# Mutating a minibinder against a Marispirochaeta DUF2764 protein

The site on this target, a DUF2764 domain-containing protein from Marispirochaeta, posed a problem of mixed chemistry. Its largely helical surface set small nonpolar patches among arginines and glutamates, so a binder had to cover hydrocarbon while accommodating charges of both signs.

Target sequence: MYYYIVATLPFLSFSGTTETDVQGFLAFVRSMLPEKDFQVLDSVFRGEASSHPFVARTRVFSSEFDRELARYRAQGMGRDPNQYAQASDARIGEKARQCVAMENPLEAETEVMRFTWEFLDGLEAGHFFDLERLVIHLLKLMLLERKNKLTEERGTARYTESYQNITKPLEDAEIGI

Starting binder, 77 residues: MSEKMRKLDKKVFDKALELIRSGKAKGKSLKEVAKEAAKEVLEELKNDPEFSEDDRKGFAYLMNSPYLDFIAQELKQ

Here is the predicted structure of the unmutated complex.
């Protein structure tokens, strides 16, 4: 069944257009997946705890990146950076340093999102027609909805405000990216 | 760290301390205090010519990120 689901998914691009539909994706896969598998996706969407090992891997990345961001923010405030553990992958720390150094807060947040997208892209290797591929797709959709909110507020506020008011699922959920 | 971001971080931290010292934080978690402080700072930025509308929008998104956890952690110190 996963082959049919994955084969019908739209291609997603970080730099692509703004139309995303997280709720539509979840409704589509709910009708096609065993309840156990859907509950994994639902827990990711709601930001709830999950025992699924692949979800845990994605959360380790987010936790490490968040700690490195905090580390460099503390340093910039003249406070103790060492209370925040360094990431196991030095690339995470270097990206966090770069993001914190950016003068424009909107550009900094966009770069945080871009690095997260690159991580998700890398995870697709070896996950073609499985639940993990759907988890990646969901996380990418959630990231694009967040990014579209930032970008559309800059350029097309009228449409963006109407859409955001209707589909505020991301404001109530903790994004585990 | 950029000077603009450093100023924001300090404004939020100082506002949170003010809420705690004034007793307005009674019964609230440190993350809730950080969120309230960030909201108050964002409102103040509307009248600060150093911070553009884009700056304010970027900062508003911090309330949907681990930034509040960072501020809460610093308040424990």
């Amino acid at each position: 069944m996963y082959y049919y689901i994955v084969a019908t998914l739209p291609f997603l691009s970080f730099s692509g257009t703004t139309e995303t539909d997280v709720q539509g994706f979840l409704a589509f896969v709910r009708s096609m997946l065993p309840e156990k598998d859907f509950q994994v996706l639902d827990s990711v969407f709601r930001g709830e705890a999950s025992s699924h090992p692949f979800v845990a891997r994605t959360r380790v990345f987010s936790s490490e990146f968040d700690r490195e961001l905090a580390r460099y923010r503390a340093q910039g405030m003249g406070r103790d950076p060492n209370q925040y553990a360094q990431a196991s992958d030095a690339r995470i720390g270097e990206k966090a340093r770069q993001c914190v150094a950016m003068e424009n807060p909107l550009e900094a947040e966009t770069e945080v999102m871009r690095f997260t997208w690159e991580f998700l892209d890398g995870l697709e290797a070896g996950h073609f027609f499985d639940l993990e591929r759907l988890v990646i797709h969901l996380l990418k959709l959630m990231l694009l909805e967040r990014k579209n909110k930032l970008t559309e507020e800059r350029g097309t506020a009228r449409y963006t405000e109407s859409y955001q008011n209707i589909t505020k699922p991301l404001e109530d959920a903790e994004i585990g990216i | 760290m950029s000077e603009k971001m450093r100023k924001l971080d300090k404004k939020v931290f100082d506002k949170a301390l003010e809420l705690i010292r004034s007793g307005k934080a009674k019964g609230k978690s440190l993350k809730e205090v950080a969120k309230e402080a960030a909201k108050e700072v964002l409102e103040e930025l509307k009248n600060d010519p150093e911070f553009s509308e884009d700056d304010r929008k970027g900062f508003a998104y911090l309330m949907n990120s681990p930034y509040l956890d960072f501020i809460a952690q610093e308040l424990k110190q």

Every structure and outcome here was predicted by computer, and none was measured. Each candidate was made from the incumbent, the best design up to that point, and compared with it. Mutated residues always belong to the binder, and the partners they touch to the target.

## Asp9Ser

Asp9, in the binder's first helix, formed a salt bridge with target Arg73 and lay against Met77. Changing it to serine was predicted to be harmless, but brought no gain. The binder took a different pose, with Ser9 only grazing target Tyr4, so the tie said little about the salt bridge's worth. The starting design stayed.

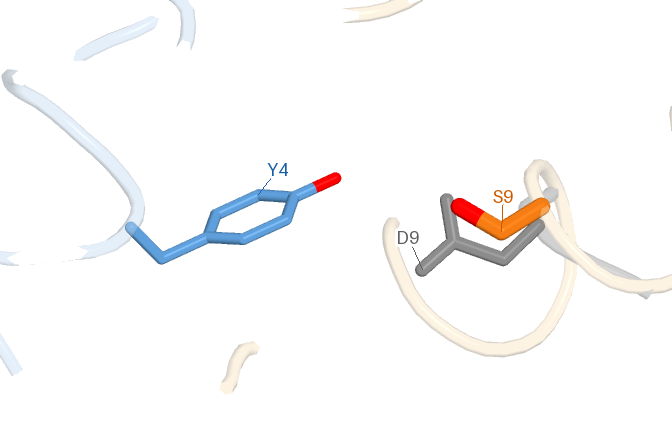
Asp9Ser near target Tyr4, with the old binder overlaid on the new pose; in all close-ups the old side chain is gray, the new one orange and target residues blue. These views use one predicted model apiece and draw its polar contacts as dashes; the text follows the consensus of the predictions, so the two can differ.

## Met1Asp + Glu74Gln

Met1 rested on target Gly76 and Val100. Glu74, in the fourth helix, made a salt bridge and a backbone hydrogen bond with Arg79, plus hydrogen bonds to Gln83 and Tyr84. The candidate came out behind in the prediction, with no reliable pose. Putting charge on a nonpolar patch or neutralizing Arg79's partner could each have been responsible.

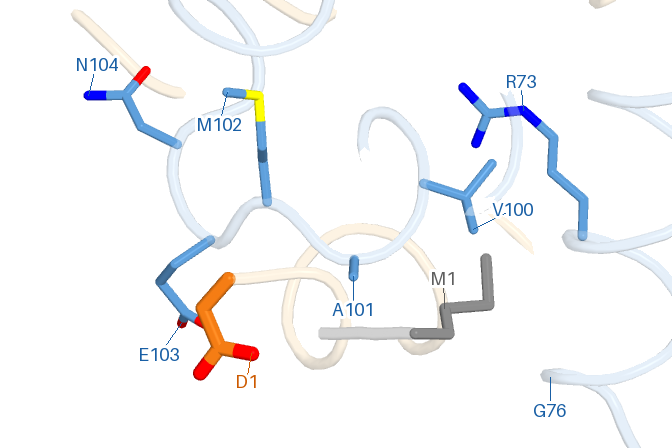
Met1Asp overlaid on the earlier pose, near target Arg73, Gly76 and Val100 through Asn104.

## Lys31Met + Lys57Ile

Lys31, in the second helix, only brushed target Glu174, while Lys57, in the third, leaned on Glu153. This pair was expected to give a far stronger binder, and it became the incumbent.

Met31 had no lasting contact, whereas Ile57 packed against both Glu153 and Arg154. The pose shifted, bringing binder Lys4 and Leu62 onto target Pro105 and giving binder Ser2 a backbone hydrogen bond with Val100. Isoleucine may have suited the hydrocarbon stems of its charged neighbors, although neither mutation was tested alone.

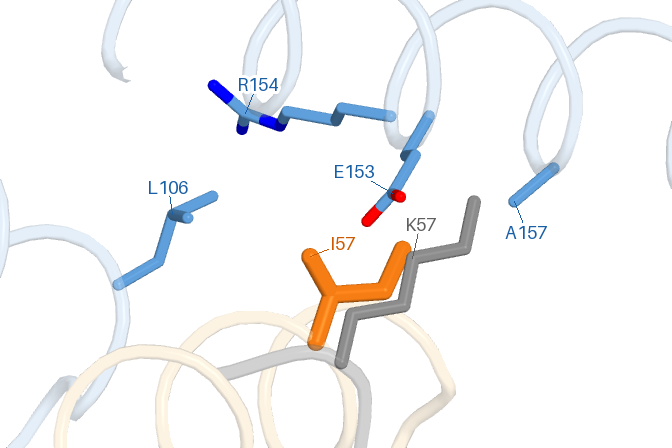
Lys57Ile among target Leu106, Glu153, Arg154 and Ala157.

## Phe13His + Glu74Phe

In the new incumbent, Phe13 of the first helix touched target Met77, and Glu74 lay against Arg79 in a salt bridge. Together these mutations were predicted to destabilize the complex. His13 still met Met77, and Phe74 covered Met77 and Arg79. The added ring perhaps could not repay the lost charge pair, though the more polar histidine may also have cost something.

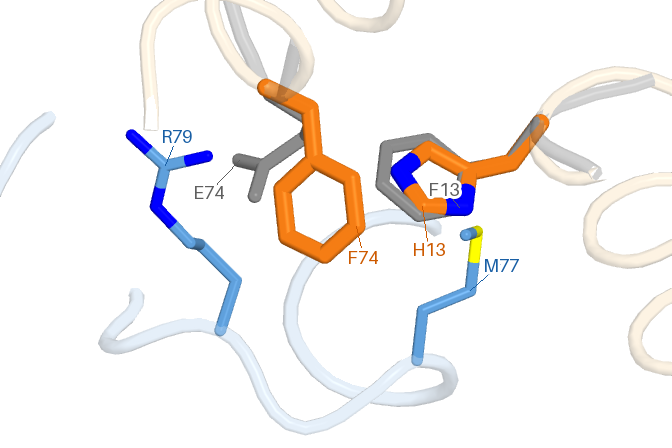
Glu74Phe and Phe13His beside target Met77 and Arg79, with the old binder overlaid on the new pose.

## Met5Thr + Phe70Gln

Met5, in the first helix, made glancing contact with target Arg73, Val100 and Pro105. Phe70, in the fourth, sat against Ala74, Met77 and Tyr84. The prediction put this candidate far behind, and no dependable pose emerged. A polar amide in place of the well-packed ring was a plausible cause, but Thr5 could not be cleared.

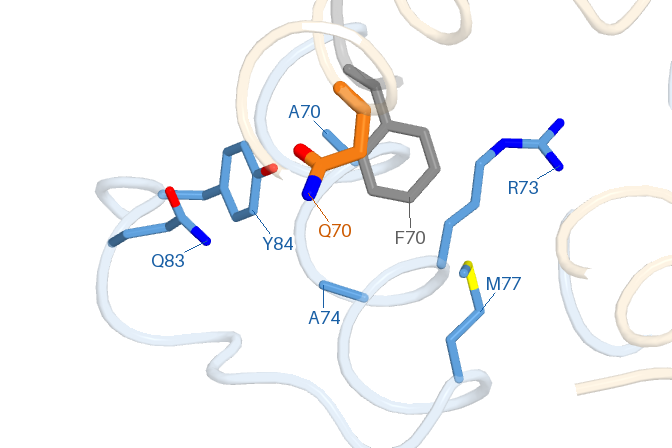
Phe70Gln overlaid on the earlier pose, among target Ala70, Arg73, Ala74, Met77, Gln83 and Tyr84.

## Leu62Lys

Leu62, in the third helix, contacted target Pro105, Ala108 and Glu109. With lysine there, the candidate came out ahead in the prediction and took over as incumbent.

Lys62 lay along Arg73 and Glu109. The gain came despite its positive charge sitting near Arg73, and despite the binder losing its Met1 contact and Asp9 salt bridge with that arginine and its Ser2 bond to Val100. The nearby negative charge of Glu109 may have compensated, though no salt bridge was seen.

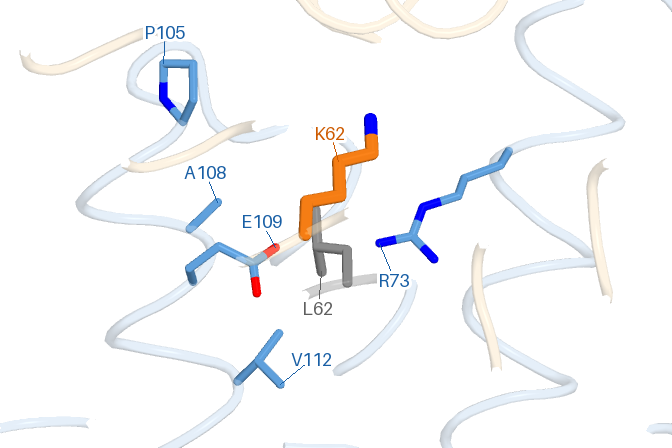
Leu62Lys with target Arg73, Pro105, Ala108, Glu109 and Val112.

## Phe70Ile

Phe70 now nestled among target Ala70, Arg73, Ala74, Met77 and Tyr84. Isoleucine in its place was predicted to be very harmful, and the complex could not be modelled with confidence. Since this mutation came alone, hydrophobicity was evidently insufficient. The patch probably needed the reach and flat face of a ring.

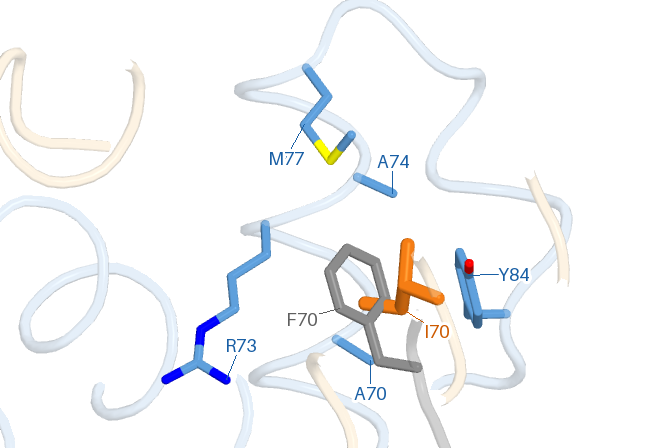
Phe70Ile with target Ala70, Arg73, Ala74, Met77 and Tyr84.

## Lys39Tyr

Lys39, in the second helix, touched target Tyr163 and made a backbone hydrogen bond with it. Tyrosine left predicted binding essentially unchanged and was not kept. Tyr39 gave up those contacts and merely skimmed Glu171, suggesting that this position contributed little.

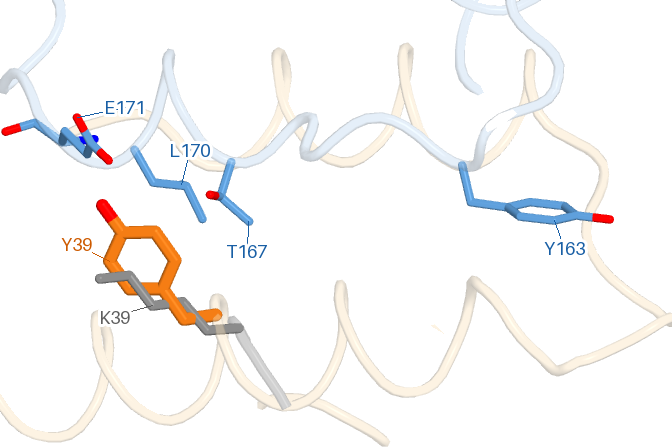
Lys39Tyr near target Tyr163, Thr167, Leu170 and Glu171.

## Asp55Phe

Asp55, in the third helix, rested against target Pro105. The phenylalanine candidate was expected to be a weaker binder. Phe55 also touched Pro105, and binder Ile57 reached Ala157, but binder Lys4 lost its hold on the proline. Rings often stack well on proline, yet this one may have crowded out a neighbor.

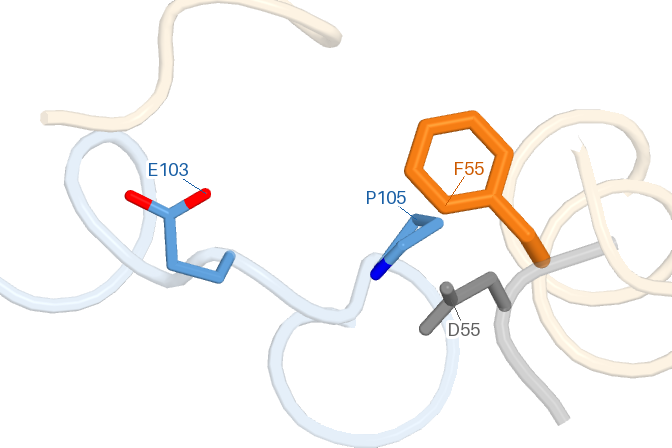
Asp55Phe beside target Glu103 and Pro105.

## Asp54Glu + Ala60Leu

Both positions lay in the third helix. Asp54 touched target Leu106 and formed a salt bridge with Arg154, while Ala60 contacted Ile166. The pair was predicted to stabilize the complex and was carried forward.

Glu54 lay along Arg154 and Arg158, with its salt bridge now going to Arg158, and Leu60 had no consistent partner. Binder Gln77 gained a hydrogen bond to target Gln83, while binder Ile57 and Glu74 stopped packing against Arg154 and Arg79, respectively. Glutamate's extra reach may have helped, but so might leucine's support of the helix.

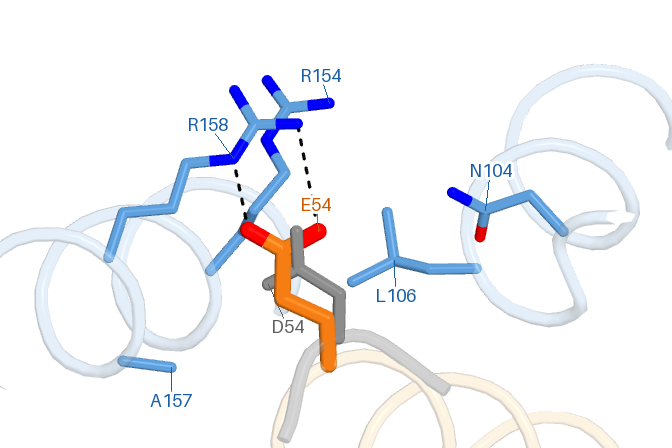
Asp54Glu with target Asn104, Leu106, Arg154, Ala157 and Arg158.

## Lys62Asn

Lys62 still ran alongside target Arg73 and Glu109. Shortening it to asparagine was predicted to destabilize the complex severely. Asn62 hydrogen-bonded to Arg73 and the backbone of Pro105, and binder Asp9 and Glu54 regained salt bridges with Arg73 and Arg154, though Glu54 left Arg158. These polar links apparently could not replace a long, positive side chain beside Glu109.

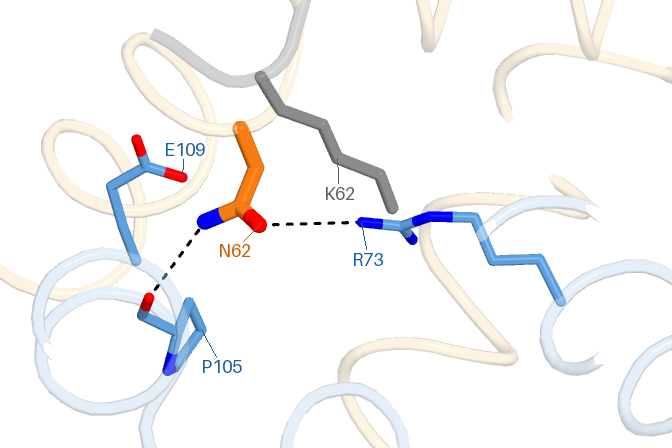
Lys62Asn with target Arg73, Pro105 and Glu109.

## Gly58Leu

Gly58, in the third helix, lay just within reach of target Pro105, Leu106 and Glu109. Leucine here came out far behind in the prediction. It packed against Pro105, but the pose moved. Binder Tyr61 picked up Leu106 and Arg154, while binder Ser2, Lys4 and Glu54 lost contacts with Met102, Pro105 and Arg154, respectively. Glycine had probably allowed a close approach that a bulky side chain blocked.

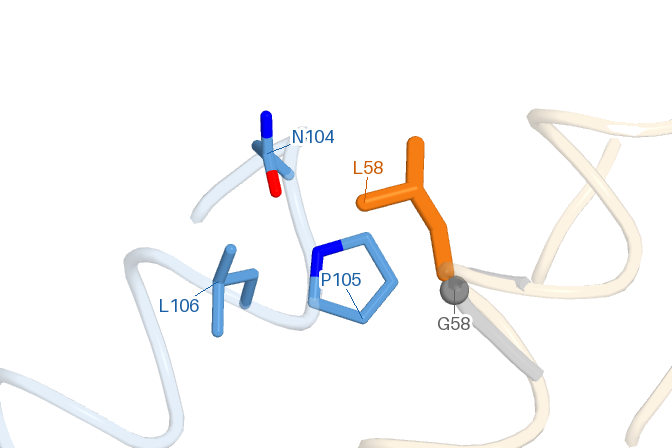
Gly58Leu by target Asn104, Pro105 and Leu106, with the old binder overlaid on the new pose.

## Asp55Tyr

Asp55 remained against target Pro105, and replacing it with tyrosine was expected to give a much weaker binder. Tyr55 kept that contact and added a hydrogen bond to the backbone of Glu103. Despite some gains elsewhere, binder Ser2 lost its bond to Met102, Lys4 left Pro105, and Lys62 left Glu109. Both rings tried here displaced Lys4, which pointed to crowding, although removing the negative charge could also have mattered.

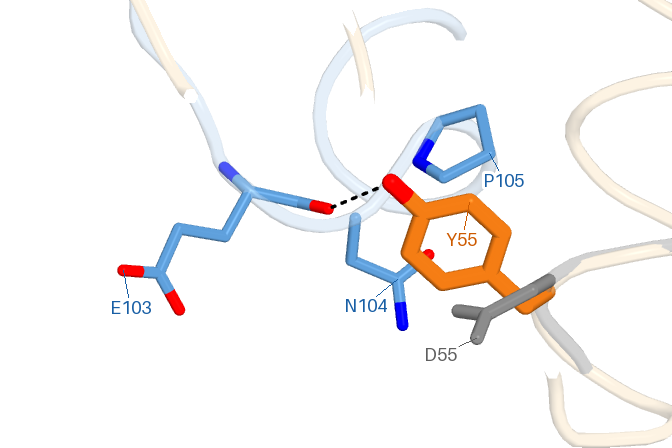
Asp55Tyr by target Glu103, Asn104 and Pro105, with the old binder overlaid on the new pose.

## Lys10Arg + Lys62Leu

Lys10, in the first helix, scarcely reached target Met77, while Lys62 contacted Arg73 and Glu109. This combination was predicted to be strongly harmful. Arg10 hydrogen-bonded to the backbone of Met77, and Leu62 touched Pro105 and Glu109. The Asp9 salt bridge with target Arg73 returned, but binder Met5 and Asp55 slipped off Pro105, and Phe13 off Arg79. The result agreed with the earlier preference for lysine at position 62, though Arg10 may have shared the blame.

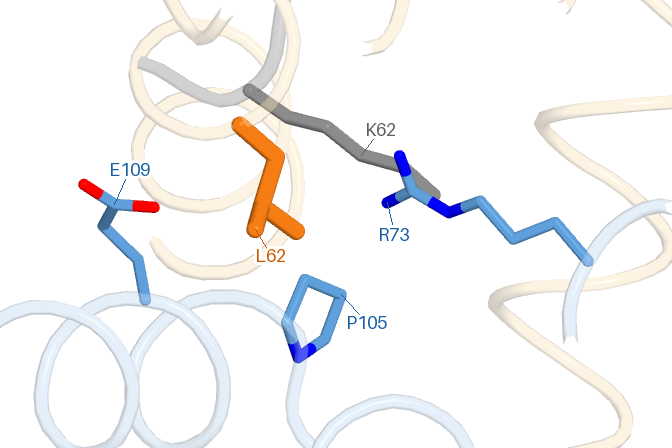
Lys62Leu with target Arg73, Pro105 and Glu109.

## Ile57Val + Phe70Trp

Ile57 lay against target Leu106 and Glu153, and Phe70 occupied the patch running from Ala70 to Tyr84. The candidate drew level in the prediction, so the incumbent stayed. Both new residues kept the same partners, Trp70 added a hydrogen bond to Tyr84, and binder Glu53 reached target Glu161. Preserving each side chain's character probably preserved the fit, though opposing effects could have cancelled.

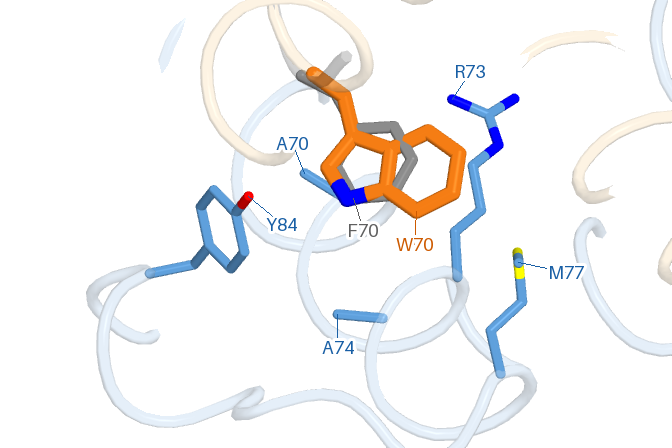
Phe70Trp with target Ala70, Arg73, Ala74, Met77 and Tyr84.

## The resulting design

The best design carried Lys31Met + Lys57Ile + Leu62Lys + Asp54Glu + Ala60Leu. It was expected to be a far stronger binder than the starting design, and its interface was modelled with confidence.

Final sequence: MSEKMRKLDKKVFDKALELIRSGKAKGKSLMEVAKEAAKEVLEELKNDPEFSEEDRIGFLYKMNSPYLDFIAQELKQ

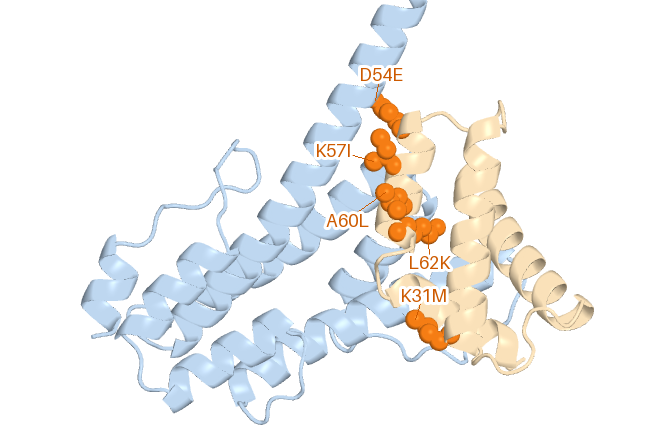
The final complex, with the target pale blue, the binder pale orange and side chains that differ from the start as orange spheres.

## What the target wanted

The predictions favored an interface carried by the binder's third and fourth helices, with the first supporting it at target Met77 and Pro105. Binder position 70 called for an aromatic ring against target Ala74, Met77 and Tyr84. At position 62, near Glu109, lysine beat both leucine and asparagine. Paired mutations suggested, less firmly, a branched nonpolar residue at 57 against Leu106 and Glu153, and glutamates at 54 and 74 facing Arg158 and Arg79. Binder Tyr61 made extensive contacts with target Arg146, Lys149, Leu150 and Glu153, but was never varied.

The predictions also favored keeping binder Gly58 and Asp55 small beside target Pro105. The changes to avoid were bulk at those two positions, loss of the ring at 70, and trading Lys62 for a shorter, neutral side chain, even one that made new hydrogen bonds.